A lysine on a helix of the target, GTP cyclohydrolase from Undibacterium, gives this site its character, offering both a charged tip and a long hydrocarbon stem. Nearby lies a strand with backbone available for hydrogen bonding. The binder is a nanobody (VHH). All structures and shifts in binding here are computed, and none is measured.

Target: MHYFLILVNYIRPLSEVDSHLQAHRDFLKTHYDAGHFLMSGARHPRDGGVILAQAPDVDTVAQWMKHDPFSVASVAEYQIIQWQASMSAAGWPLPEQAV

Starting nanobody: EVQLVESGGGVVQPGGSLRLSCAASGSISNVISMAWYRQAPGKQRELVALIIDPDDTKSADSVKGRFTISRVNAKDTVYLQMNSLRPEDTALYYCYMRIFQGGRLRGYWGQGTLVTVSS

Folding the sequences together gives this model.
């Protein structure tokens, strides 16, 4: 298991993106419930979002994102960055990484 | 760089059939989904059909029952079988693929292939 940062980059006007927003939130909930997504939020300025995820590999994350309503409607593109949590604040609630 | 190459467009009579094909080339890691869009003169580009997985497809209501999308993953190729063609199907047809490469999931467009349905 590894940590991933998913950058969701909007490529259409916000009015078009927002018409898919509830479906996108439903997609996020499915992955939160499965333990795949850990935290997410909109960027400032509002040109996209950020999702913190855990997965076995980057290809697994890419397969998940193909079903994102933003991807299906072609209103967003994605950058998926694998990273390692080697340091954290005391008491920071990060899930344990599987070996 | 990724290049999408469409073929199969042409002139056909109403009620006829055409099969469009599109293949991706270049240094490609993973094609995630494939689609066909169309644009008639003076109109906005519209989705015709989308295939995410072989059993996960979507089609515009105007083409349901007449057009079938399929893909061959080993060749990074998408097809559109167009049956019972009507004059209103006349448009420039664009291949579109979402490709995961270099840590990015991005969309790529073909140049388009013209379909003309006329008597």
């Amino acid at each position: 298991m590894h940590y991933f940062l998913i950058l969701v980059n909007y490529i259409r006007p916000l009015s078009e993106v927002d018409s898919h927003l509830q479906a996108h939130r439903d997609f996020l909930k499915t992955h939160y419930d499965a333990g795949h997504f850990l935290m997410s939020g909109a960027r400032h300025p509002r040109d996209g979002g950020v999702i913190l995820a855990q997965a076995p590999d980057v290809d697994t994350v890419a397969q998940w994102m193909k079903h994102d309503p933003f991807s299906v409607a072609s209103v967003a593109e994605y950058q998926i960055i694998q990273w390692q949590a080697s340091m954290s604040a005391a008491g920071w609630p990060l899930p344990e990484q599987a070996v | 760089e990724v290049q999408l190459v469409e073929s199969g467009g042409g002139v056909v009579q109403p009620g006829g059939s055409l099969r469009l094909s599109c293949a991706a080339s270049g240094s490609i890691s993973n094609v995630i989904s494939m689609a066909w869009y169309r644009q008639a003169p003076g109109k906005q580009r519209e989705l015709v059909a989308l295939i995410i997985d072989p059993d996960d497809t979507k089609s515009a209501d105007s083409v349901k029952g007449r057009f079938t999308i399929s893909r061959v993953n080993a060749k990074d190729t998408v097809y559109l079988q167009m049956n019972s063609l009507r004059p209103e199907d006349t448009a420039l047809y664009y291949c579109y693929m979402r490709i995961f490469q270099g840590g990015r999931l991005r969309g790529y467009w073909g140049q388009g292939t013209l379909v003309t349905v006329s008597s």

Numbering runs sequentially along each chain and follows no antibody scheme. At the start, the target's lysine, K66, lies against binder I32 (CDR1) and I52 (CDR2) and forms a salt bridge with D53. CDR3 follows the target strand, its G103, L105 and G107 using their backbones to hydrogen-bond to I80, Y78 and E77, respectively. This design is the first baseline, and every mutation is in the binder.

The first variant, D56N with F100V, comes out far behind in the prediction. D56 only grazes target H67, whereas F100 in CDR3 covers a hydrophobic patch formed by target V58, A62 and I80. The variant has no reliable pose. Valine may be too short for the patch, but its effect cannot be separated from that of D56N.

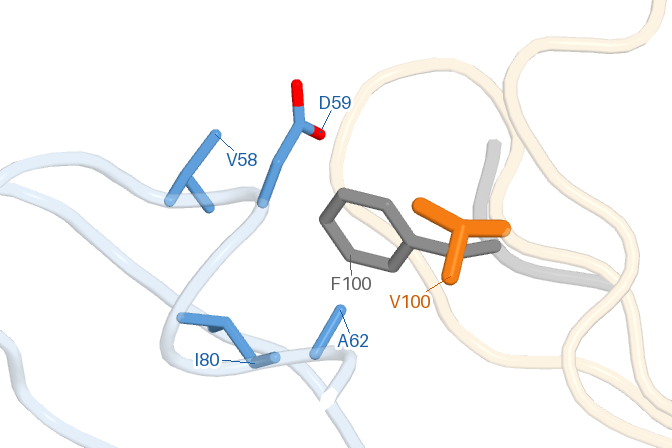
F100V, with the variant laid onto the earlier pose, shows the old side chain in gray, the new in orange, and target V58, D59, A62 and I80 in blue. Here and below, any dashes link polar atoms that lie close in one sampled model; some don't hold up in repeat predictions, and the text doesn't count them.

G107D is predicted to be strongly deleterious. The glycine backbone hydrogen-bonds to target E77, and with aspartate the binder cannot be placed confidently. A side chain may crowd this close approach, and a negative one could also repel E77.

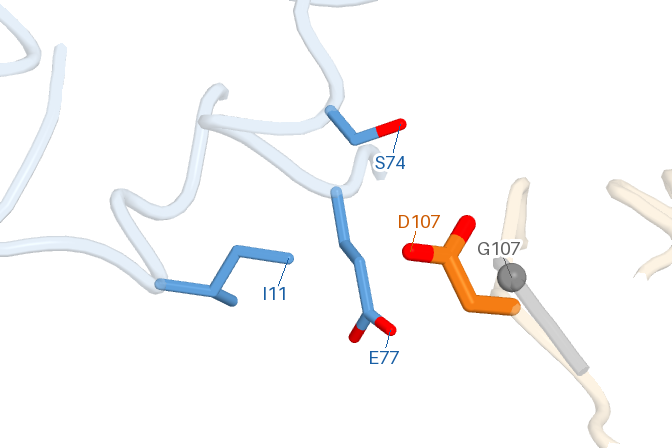
G107D is shown with target I11, S74 and E77.

With K58Y, predicted affinity decreases sharply. K58 in CDR2 rests against target V72, and the tyrosine variant yields no dependable complex. A rigid ring may not fit where a slender, flexible chain does.

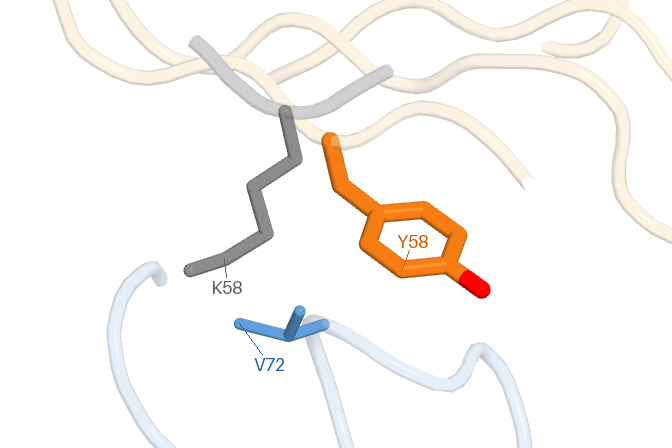
K58Y is shown beside target V72.

Together, L50V and F100Y are predicted to diminish binding greatly. In the baseline, L50 of CDR2 touches target V72 and F100 covers the hydrophobic patch; the variant's placement is uncertain. Shortening the leucine, bringing a hydroxyl to a nonpolar surface, or both could be responsible.

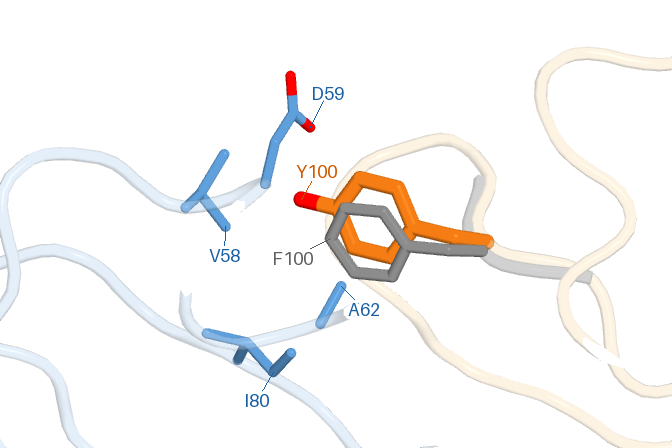
F100Y appears with target V58, D59, A62 and I80.

I52G with G103H also falls far behind in the prediction. No trustworthy pose emerges. Glycine removes the side chain that lies against target K66, while histidine adds bulk where the binder backbone bonds to target I80. The lost packing is a plausible cause, though the pair does not isolate it.

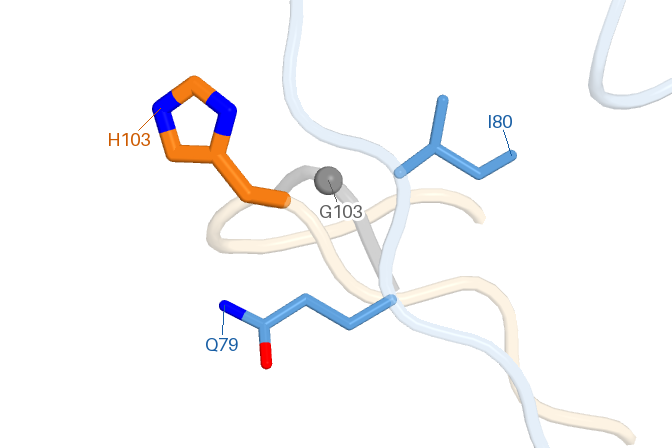
G103H is shown with target Q79 and I80.

R104E is predicted to be neutral, and the baseline stands. Arginine lies along target Q79 and hydrogen-bonds to it, whereas glutamate only brushes Y78 and Q79. Since even a charge reversal is tolerated, those side-chain contacts probably contribute little.

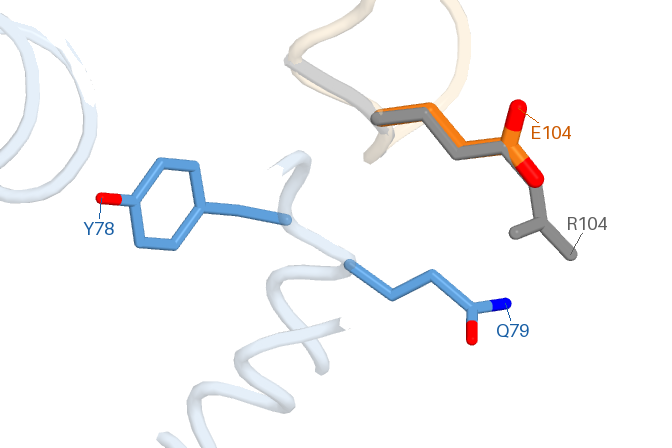
R104E appears beside target Y78 and Q79.

K58R with L105I is predicted to boost binding greatly, and both mutations enter the baseline. I105 keeps the leucine's backbone hydrogen bond and packing with target Y78, and also reaches A62 on the helix. R58 makes less contact with target V72 than the lysine does. The branched isoleucine may fill the space between helix and strand more snugly, but neither mutation can be credited alone.

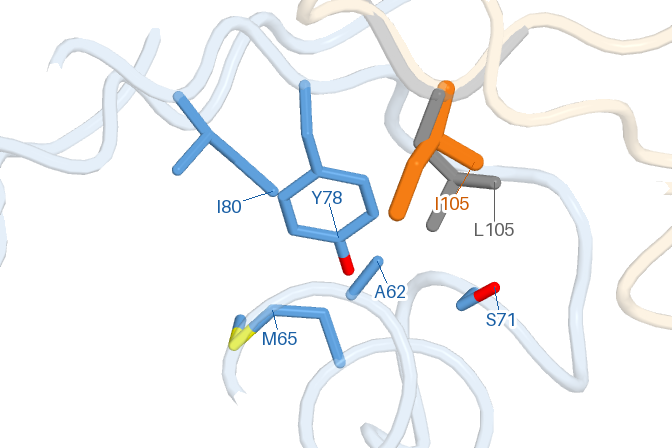
L105I is shown among target A62, M65, S71, Y78 and I80.

D53W comes out behind this baseline in the prediction. Aspartate has its salt bridge to target K66 and now also a hydrogen bond to H67. Tryptophan replaces both with a backbone hydrogen bond to K66, suggesting that the charge pairing is worth keeping.

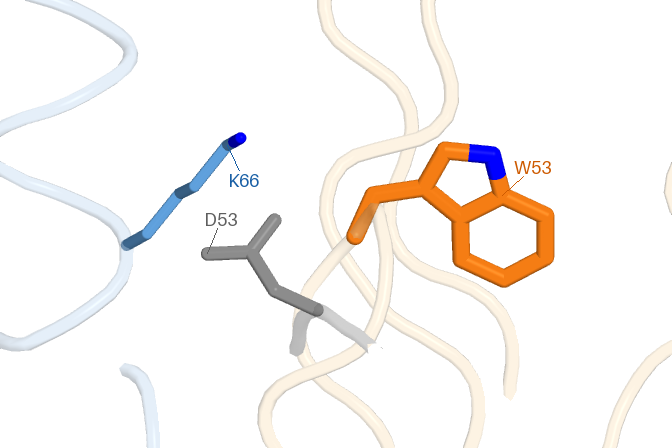
D53W is shown with target K66, the old binder laid onto the new pose.

G103A leaves predicted affinity about level and is not kept. The backbone hydrogen bond to target I80 persists, and binder R98 gains one to the backbone of target S71. There appears to be room for a methyl group without disturbing the strand pairing.

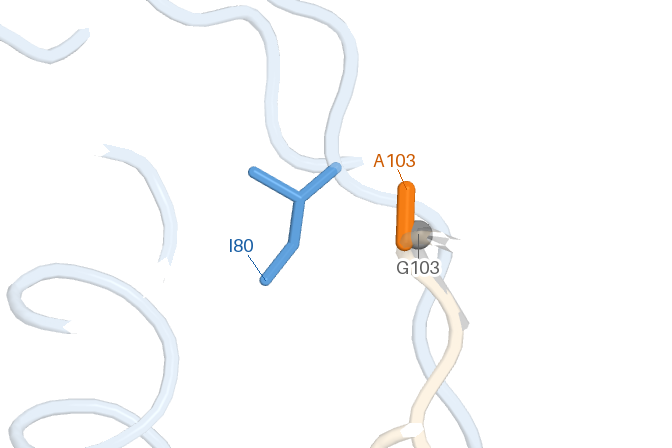
G103A appears next to target I80.

R98N is predicted to be deleterious. This CDR3 arginine lies against target S71 and hydrogen-bonds to both S71 and the A76 backbone. Asparagine retains only a bond to S71, probably because it lacks the reach. A new contact between binder I105 and target I80 does not make up the difference.

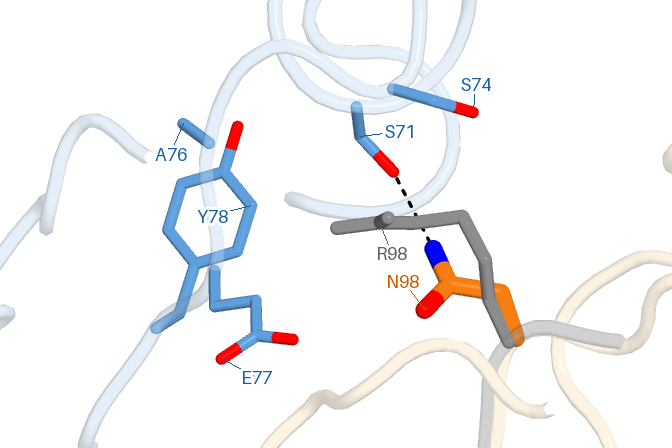
R98N is shown with target S71, S74, A76, E77 and Y78.

With I52W and I105F together, predicted affinity decreases. W52 keeps the isoleucine's current contacts with target K66 and H67, adding V72 and a hydrogen bond to the K66 backbone. F105 keeps target A62 and Y78 and adds M65 and K66. Elsewhere, binder R58 settles against V72, and R98 trades its A76 bond for one to the S71 backbone and a salt bridge with E77. Binder Y96 and R106 lose their packing against S74 and E77, respectively. The larger rings may shift the interface at a cost that outweighs their added contacts.

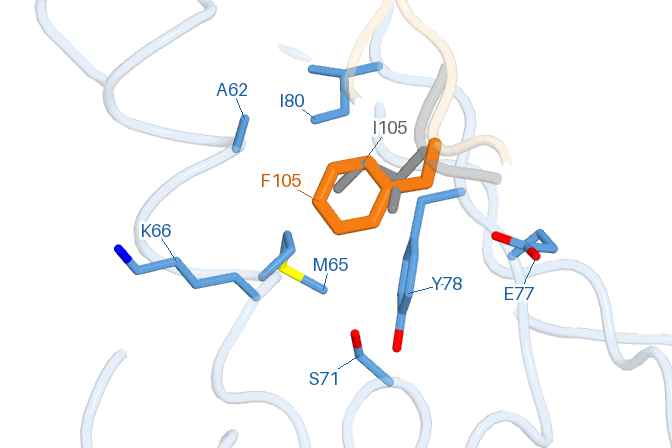
I105F appears among target A62, M65, K66, S71, E77, Y78 and I80.

F100Q with G107K is predicted to diminish binding severely. The baseline has F100 against target V58 and A62 and G107 bonded to E77, but the variant finds no convincing pose. A polar amide on the hydrophobic patch and a long side chain in place of glycine are both plausible liabilities.

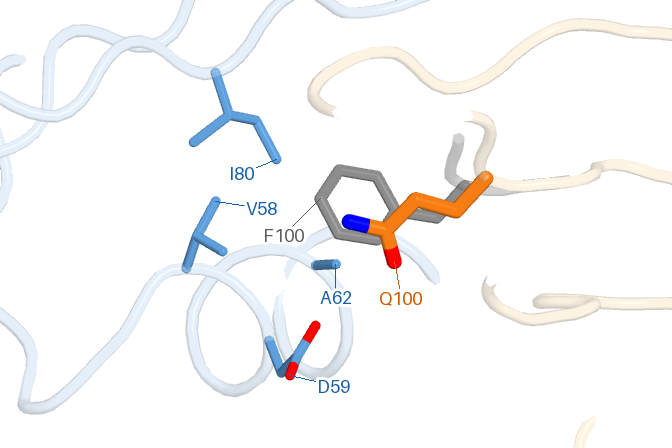
F100Q is shown with target V58, D59, A62 and I80, the variant laid onto the earlier pose.

I32L comes out ahead in the prediction and joins the baseline. Both isomers lie against target K66, so the contacts at this position do not explain the gain. Moving the branch farther from the backbone may give a more comfortable fit along the lysine stem.

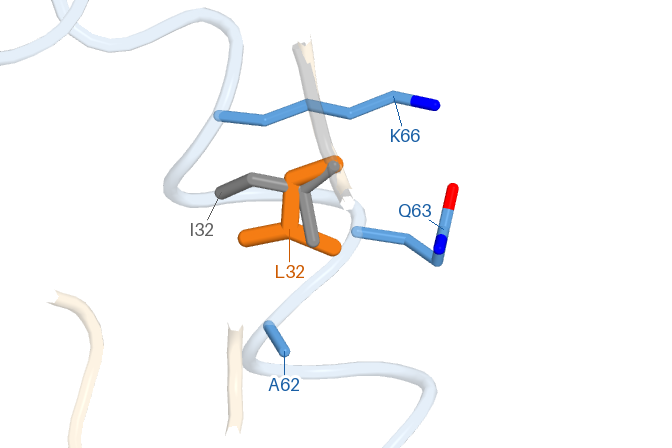
I32L appears with target A62, Q63 and K66.

For F100L, the prediction is essentially unchanged, and F100 stays. Phenylalanine touches target V58, A62 and I80 in this baseline, while leucine keeps only A62. An aromatic ring therefore seems dispensable when a fairly large hydrophobic side chain takes its place.

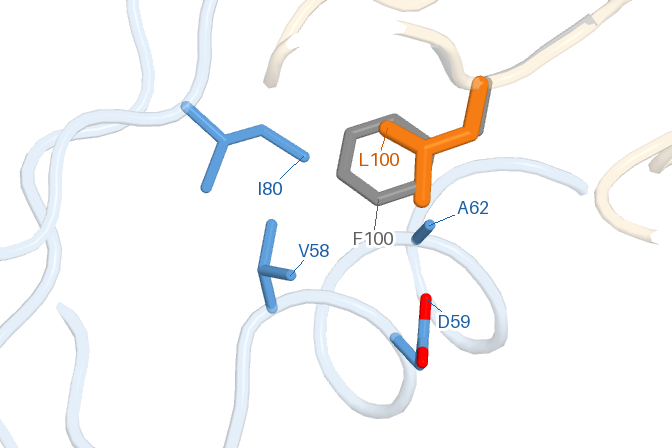
F100L is shown with target V58, D59, A62 and I80.

Combining L32Y and G107H decreases predicted affinity steeply. With no reliable pose, the fate of the L32 contact with target K66 and the G107 bond to target E77 is unknown. Every variant replacing G107 fares badly, whatever the charge, which suggests a need for glycine's size or flexibility. Tyrosine may add a penalty of its own.

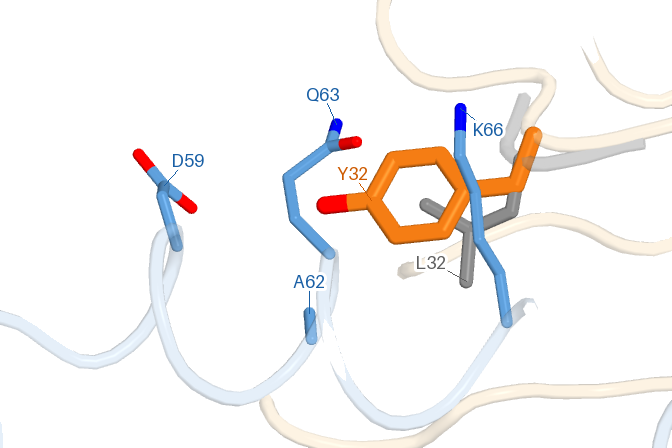
L32Y appears with target D59, A62, Q63 and K66.

T57I with G103Y is predicted to be neutral and is not carried forward. Neither side chain at binder position 57 makes lasting contact with the target. Y103 keeps the backbone bond to target I80 and adds packing against V58 and I80, while binder F100 exchanges I80 for D59. The two rings may simply be sharing one surface. This tolerance of bulk also makes I52G the likelier cause of the earlier loss with G103H.

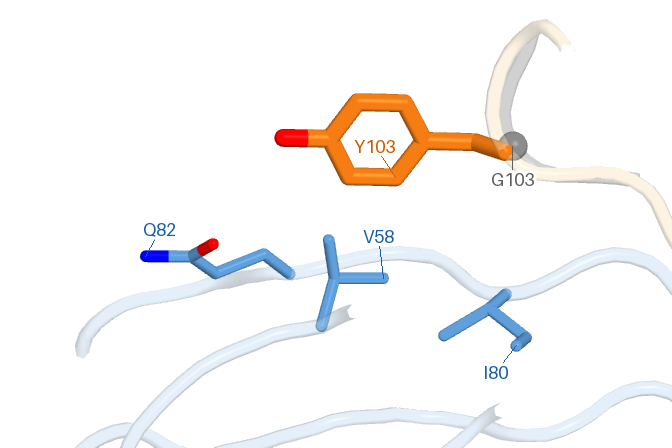
G103Y is shown with target V58, I80 and Q82.

The best design overall carries I32L, K58R and L105I. It comes out far ahead of the start in the prediction, with a confidently modelled interface.

Final nanobody: EVQLVESGGGVVQPGGSLRLSCAASGSISNVLSMAWYRQAPGKQRELVALIIDPDDTRSADSVKGRFTISRVNAKDTVYLQMNSLRPEDTALYYCYMRIFQGGRIRGYWGQGTLVTVSS

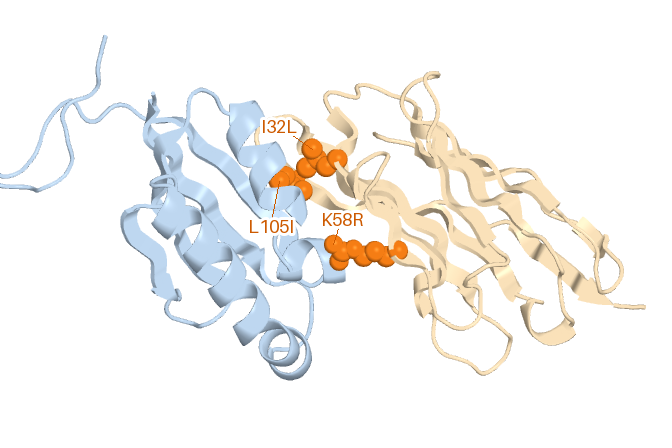
The whole final complex shows the target in pale blue and the binder in pale orange, with side chains that differ from the start as orange spheres.

Against this target, the predictions favor a binder that surrounds K66 and pairs CDR3 with the strand from E77 to I80. Around the lysine, they favor aliphatic side chains at binder positions 32 and 52, with leucine ahead of isoleucine at 32, and aspartate at 53 to meet the charge. In CDR3, they favor a long arginine at 98 to reach target S71 and A76, phenylalanine or leucine at 100 for the hydrophobic patch, and glycine at 107. Isoleucine at 105 and arginine at 58 are favored as a pair, while positions 103 and 104 appear permissive. The changes to avoid, as modelled, are a side chain at 107, tyrosine at 58, loss of the acid at 53, shortening at 98, and large aromatics at 52 and 105 together, even though these touch more of the target.